Review of a nanobody designed against a DUF1617 family protein

The target was a DUF1617 family protein from Bacillaceae: MQVTIKNAQIGQAIDLLFHLALKGKESRHRTKLIKLLAERLKEVEEQRKVLAEEYANKDGEEKPIIKDDKYEIGDQDAFQLDIQELYDEEIVIEGGDNQGMLETIKKVLDNCDKDFSGKEAVIYDYLCDQFEKGGNK

The starting nanobody, numbered sequentially along its chain, was: EVQLVESGGGLVKPGGSLRLSCAASGFLFSIYDMAWFRQAPGKEREFVSKIYRDGETNYADSVKGRFTISRDNAKNSLYLQMNSLRAEDTAVYYCARVDYYGGEETDIWGQGTLVTVSS

Backbone model:
């Protein structure tokens, strides 16, 4: 079983998983998935910083210009294209040590009784789709 | 439910101090960067300070040396110690969760707490 999640969806996926009322094995496996997603979120933020530094205008010492915690970006269009590419990339969660966790979370999502609306409904449907695709592999 | 609730605002004389607090709930606080912003009457909201999940900090030039951001992950709380307050620091102060998705750097805001610096 292999599940993929877009970088763009990781934060909302964590928020949804955090709010699920679970116990025992389901709660432990939900926490394990949140930890994997949180590590990926940190990596994505680091990569975003690298892109911002590459596109930032430089001062007389070839250092990125930063004003009020914002990089002064020169080629905004190119920067946004690379940022979009970064957020379209996916974390790949393979089986092996994670197989039991992935199976547990698929069951939790498939059997969820909670009513979702708005952004939660969108992320819930997305996660269900990603786990369904992964279950077929 | 995800919430940020600010407190600690009030009226203070120039040169005085205030400590703002922000109570976070409904999300895993420890994995997010957190920030303070402020909005003075008739102005756009502006960056004040950010604290990363690893404890590193950044400050707007206008507040460096006077303001200190901190966090307590065990209490799901964010703080802003404001010293040597000036009239130009008068604003509504907002606690914010940082989210880098979609080019936006913040996705959740508190209701704000008013700080007035006045003789």
């Amino acid at each position: 079983m292999q599940v993929t999640i877009k970088n763009a969806q990781i934060g909302q996926a964590i928020d949804l998983l955090f709010h699920l009322a679970l116990k025992g094995k389901e709660s432990r496996h939900r926490t394990k998935l949140i930890k994997l997603l949180a590590e990926r979120l940190k990596e994505v933020e680091e990569q975003r910083k690298v892109l911002a530094e590459e596109y930032a205008n430089k001062d007389g010492e070839e250092k990125p210009i930063i004003k009020d915690d914002k990089y002064e970006i020169g080629d905004q269009d190119a920067f946004q294209l690379d940022i979009q590419e970064l957020y379209d990339e996916e974390i790949v969660i393979e089986g092996g040590d994670n197989q039991g966790m992935l199976e547990t979370i698929k069951k939790v999502l498939d059997n969820c009784d909670k009513d979702f609306s708005g952004k939660e409904a969108v992320i819930y449907d997305y996660l269900c789709d990603q786990f369904e695709k992964g279950g077929n592999k | 439910e995800v919430q940020l609730v600010e407190s600690g605002g009030g009226l203070v004389k120039p040169g005085g101090s205030l400590r703002l607090s922000c109570a976070a709930s409904g999300f895993l606080f420890s994995i997010y960067d957190m920030a303070w912003f402020r909005q003075a009457p008739g102005k756009e909201r502006e960056f004040v300070s950010k604290i990363y999940r690893d404890g590193e900090t950044n400050y707007a030039d206008s507040v460096k040396g006077r303001f200190t951001i901190s966090r307590d992950n065990a209490k799901n709380s964010l703080y802003l110690q404001m010293n040597s307050l000036r009239a130009e620091d008068t604003a509504v102060y907002y606690c914010a969760r940082v989210d880098y998705y979609g080019g936006e750097e913040t996705d959740i805001w508190g209701q704000g707490t008013l700080v007035t610096v006045s003789s």

No experiment stands behind these structures or binding outcomes; all are computed predictions.

The first design carried D107Y in CDR3, which seemed to enhance predicted affinity over the starting reference. The binder's Asp107 had made no steady contact with the target, and Tyr107 only grazed the target's Lys70, while the binder's Tyr101 lost its packing on target residues Ala8 and Tyr87. These contacts did not readily explain the gain. The design became the new reference.

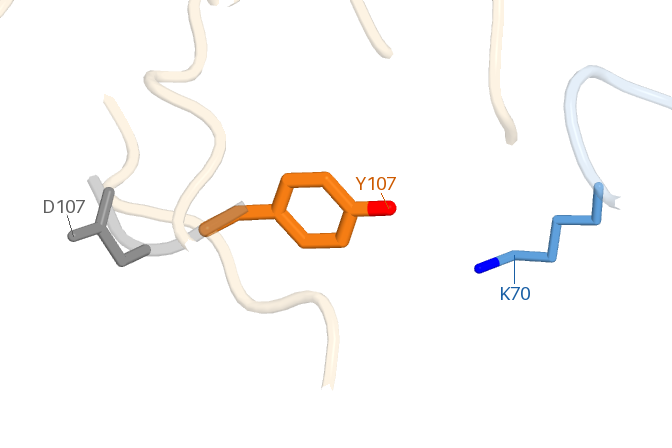
D107Y beside the target's Lys70, with the old side chain in gray, the new one in orange and the target in blue. Throughout, dashed lines are the polar contacts of just the one model drawn; some don't hold up in repeat predictions, and the text doesn't count them.

With N58D in CDR2, predicted affinity was compromised. The binder's Asn58 had hydrogen-bonded to and rested against Asp69, in a target loop. Asp58 still rested there but replaced the hydrogen bond with a close approach of negative charges, the likely reason for the loss. Asn58 stayed.

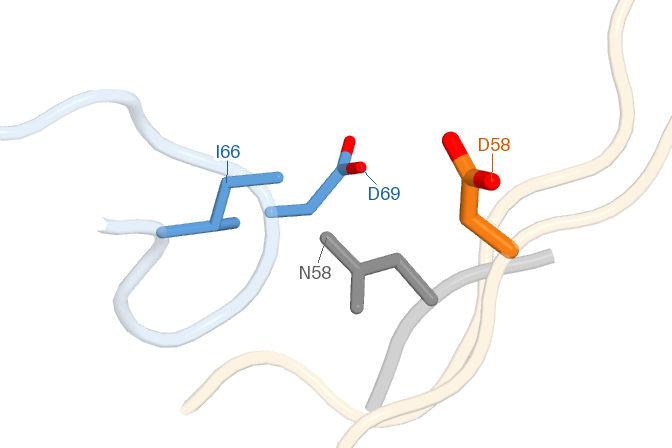
N58D with the target's Ile66 and Asp69.

Set against the reference, Y52V in CDR2 came out equivalent in predicted binding. The binder's Tyr52 had also hydrogen-bonded to the target's Asp69, whereas the shorter valine made no lasting contact. That particular bond therefore appeared dispensable, but the edit offered no gain and was not kept.

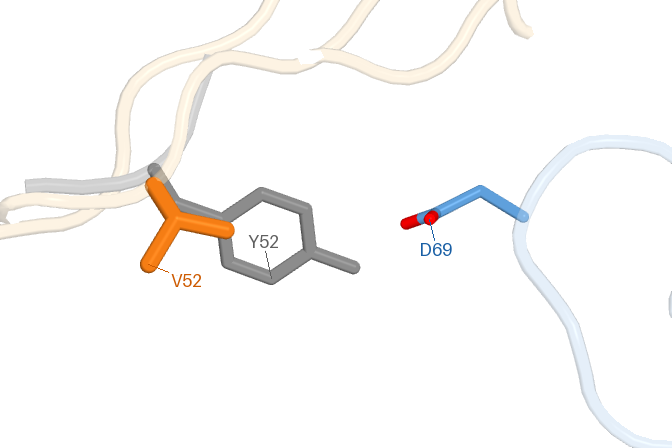
Y52V with the target's Asp69.

Of the reference and the Y100F design, neither was predicted to be the better binder. In CDR3, Tyr100 had lain against Glu45 and Arg48 on a target helix. Phe100 did the same and also reached the target's Tyr87, suggesting that the ring could do the work without its hydroxyl. The reference kept tyrosine.

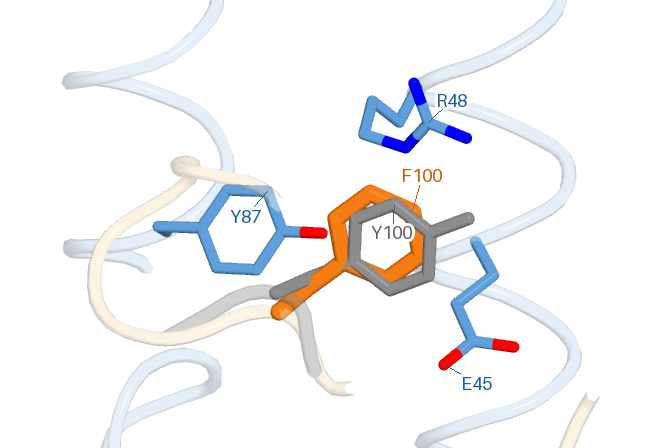
Y100F among the target's Glu45, Arg48 and Tyr87.

F27Y in CDR1 seemed to leave predicted affinity intact. The binder's Phe27 had only brushed the target's Asp15, Phe18 and His19, and Tyr27 made similarly faint contact with Asp15 and Phe18. The added hydroxyl found no steady partner on the target, and the edit was dropped.

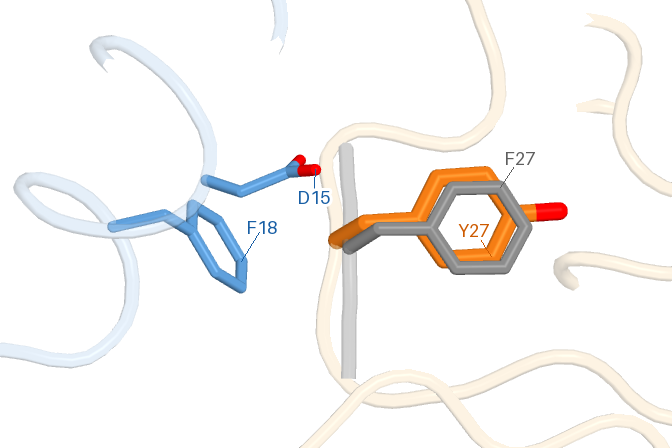
F27Y near the target's Asp15 and Phe18.

For G103Q in CDR3, computed affinity was unaltered. The binder's Gly103 had made a backbone hydrogen bond to the target's Arg48. Glutamine preserved it, leaned on the target's Ile83 and hydrogen-bonded to neighbouring Gln84. The contacts did not explain why these additions brought no benefit, and the edit was not adopted.

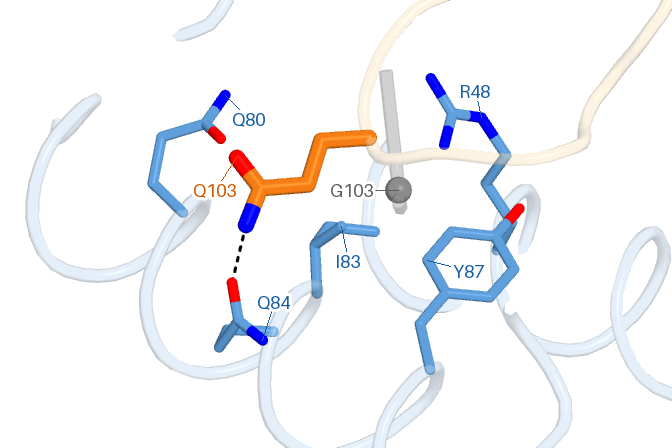
G103Q with the target's Arg48, Gln80, Ile83, Gln84 and Tyr87.

Compared with the reference, R97N in CDR3 came out far worse in predicted binding. The binder's Arg97 had formed a salt bridge with Asp15 on a target helix. With the short, neutral asparagine, the nanobody could not be placed reliably on the target, so no new contacts could be described. The bridge was probably an anchor for the interface, and Arg97 was retained.

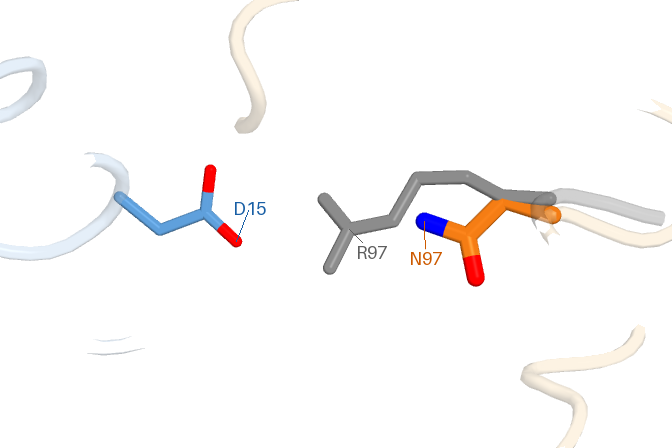
R97N with the target's Asp15.

Between the reference and the Y100Q design, the better predicted binder was the reference. The binder's Tyr100 had covered the target's Glu45 and Arg48; glutamine still lay against Arg48 and gained a hydrogen bond to it, but no longer covered Glu45. Since phenylalanine had been tolerated, the likely cost was the loss of a broad aromatic face against these long side chains. The edit was discarded.

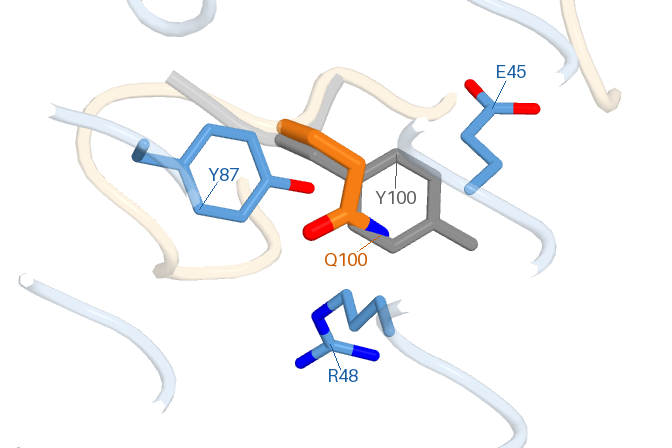
Y100Q with the target's Glu45, Arg48 and Tyr87.

Y32I in CDR1 appeared to leave modelled affinity where it was. The binder's Tyr32 had hydrogen-bonded to the target's Asp15 and to the backbone of nearby Gly11, while isoleucine held no steady contact. The tyrosine's bonds apparently added little net benefit. The reference did not change.

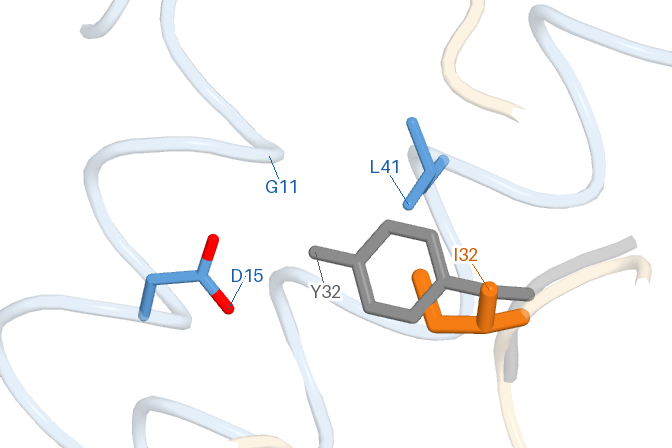
Y32I with the target's Gly11, Asp15 and Leu41.

Predicted affinity for G26L, also in CDR1, was classed as unaltered. The binder's Gly26 had hydrogen-bonded to the target's His19 through its backbone, and Leu26 did likewise without adding a side-chain contact. A bond made by the main chain could plausibly survive such a swap. Glycine was kept.

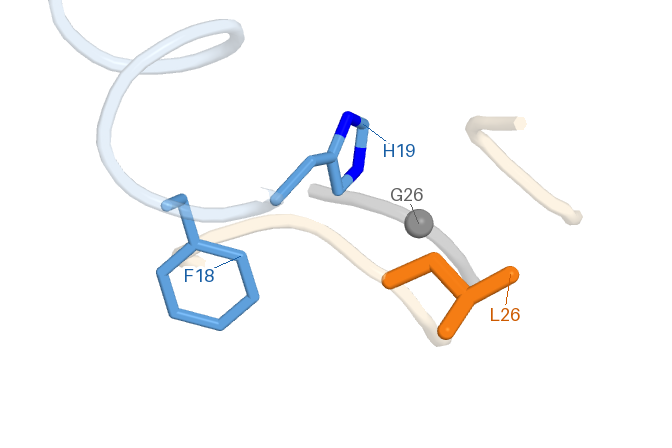
G26L beside the target's Phe18 and His19.

Against the reference, Y32Q was computed to bind equally well. Like isoleucine, glutamine gave up the binder tyrosine's hydrogen bonds to the target's Gly11 backbone and Asp15 and formed nothing lasting in their place. Polarity alone was evidently not enough to engage this site, and the edit was set aside.

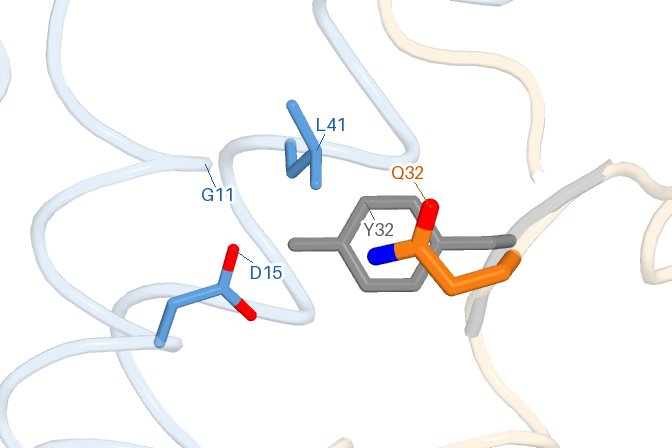
Y32Q with the target's Gly11, Asp15 and Leu41.

Of the reference and the Y32R design, the better predicted binder was the edited one, by a wide margin. The binder's Arg32 kept the hydrogen bond to the target's Gly11 backbone, settled against that residue, and replaced tyrosine's hydrogen bond to Asp15 with a salt bridge. Elsewhere, the binder's Arg53 lost its salt bridge to the target's Glu45. Because tyrosine, isoleucine and glutamine had fared alike, the gain probably came from a positive charge with enough reach to join the binder's Arg97 at Asp15. This design, which also carried D107Y, became the reference.

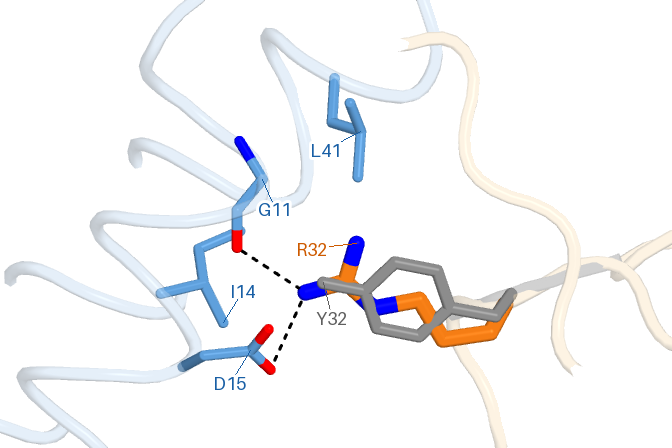
Y32R with the target's Gly11, Ile14, Asp15 and Leu41.

G103V in CDR3 seemed to enhance predicted affinity. Valine retained glycine's backbone hydrogen bond to the target's Arg48 and nestled against a helical patch formed by the target's Phe79, Gln80 and Ile83. The binder also gained hydrogen bonds from Arg53 to the target's Ala38 backbone and from its own Gly102 backbone to Arg48, while its Tyr101 lost contact with the target's Gln12. A compact, branched side chain probably fitted the largely nonpolar patch better than glutamine, which had reached Ile83 but had not packed against Phe79 or Gln80. The edit was carried into the reference.

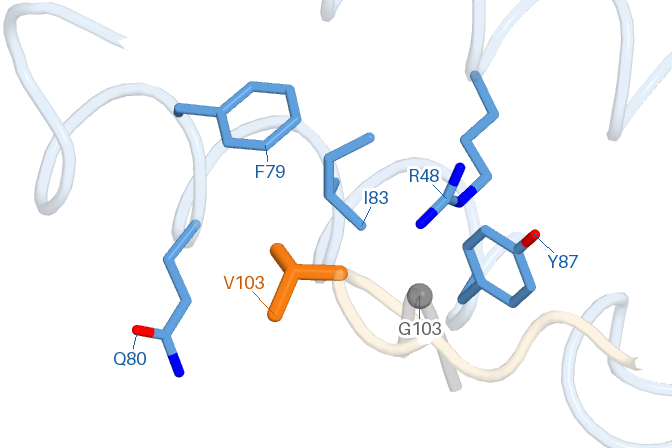
G103V with the target's Arg48, Phe79, Gln80, Ile83 and Tyr87.

With I31V in CDR1, expected affinity was unaltered. The binder's Ile31 had touched the target's Ile14 and Ala38, and the smaller valine kept only Ala38. The binder's Leu28 took up contact with Ile14, which may have compensated, while its Glu105 lost a salt bridge to the target's Lys70. Ile31 remained.

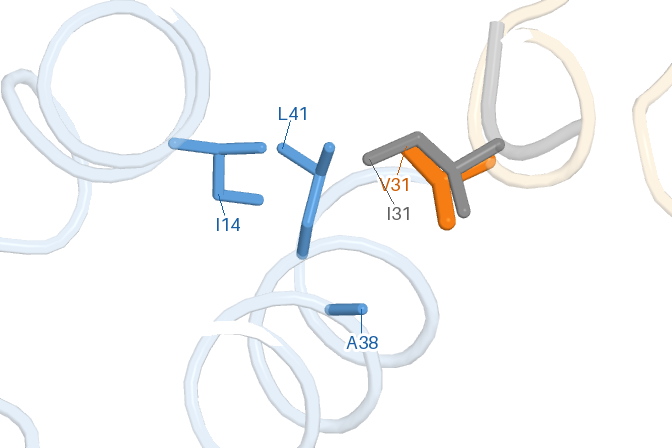
I31V with the target's Ile14, Ala38 and Leu41.

Set beside the reference, V103T came out equivalent in modelled binding. Threonine reproduced the binder valine's backbone hydrogen bond to the target's Arg48 and its fit against Phe79, Gln80 and Ile83. These side chains have nearly the same branched shape, so shape appeared to matter more here than strictly nonpolar character. Valine was retained.

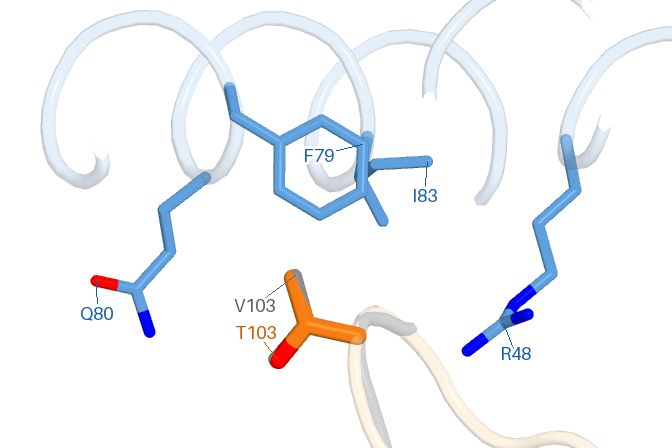
V103T with the target's Arg48, Phe79, Gln80 and Ile83.

Between the reference and the L28D design, the reference was predicted to bind better. Leu28 in CDR1 had rested against the target's Phe18, whereas aspartate hardly reached the ring. The hydrogen bond from the binder's Arg53 to the target's Ala38 backbone also disappeared, as did the salt bridge from the binder's Glu105 to the target's Arg48. A short, charged side chain was probably a poor partner for this aromatic surface, and the edit was rejected.

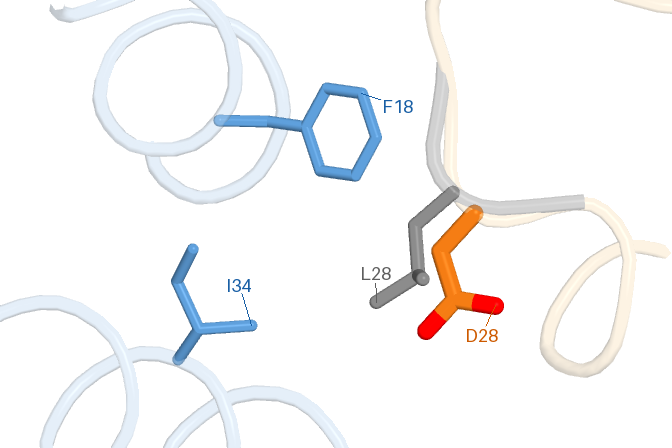
L28D with the target's Phe18 and Ile34.

The best design overall combined D107Y, Y32R and G103V. It had a confidently modelled interface and was predicted to bind far better than the starting nanobody. Its sequence was: EVQLVESGGGLVKPGGSLRLSCAASGFLFSIRDMAWFRQAPGKEREFVSKIYRDGETNYADSVKGRFTISRDNAKNSLYLQMNSLRAEDTAVYYCARVDYYGVEETYIWGQGTLVTVSS

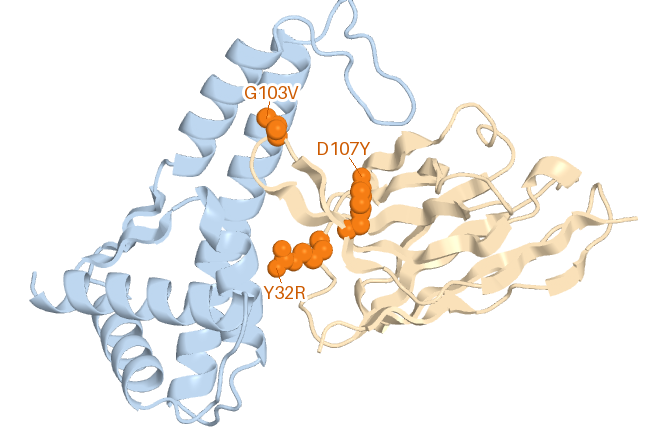
The whole final complex, with the target in pale blue, the binder in pale orange and the side chains changed by Y32R, G103V and D107Y as orange spheres.

Above all, the predictions favored long, positively charged side chains at the target's Asp15, supplied by the binder's Arg32 and Arg97. They also favored close packing on the target's helices: a nonpolar residue such as leucine at binder position 28 for Phe18, an aromatic ring at 100 for Glu45 and Arg48, and a small branched residue, valine or threonine, at 103 for Phe79, Gln80 and Ile83. At the target's loop they preferred neutral asparagine at binder position 58, beside Asp69, and tyrosine at 107, which hydrogen-bonded to Lys70 in the final model, although the reason for its benefit remained unclear.

Binder positions 26, 27, 31 and 52 accepted the edits tried without a predicted gain or loss, and an added hydrogen bond was no guarantee of improvement. The changes to avoid, on these predictions, were removing the binder's Arg97, giving up the ring at 100, and placing an acidic side chain against the target's Asp69 at position 58 or its Phe18 at position 28.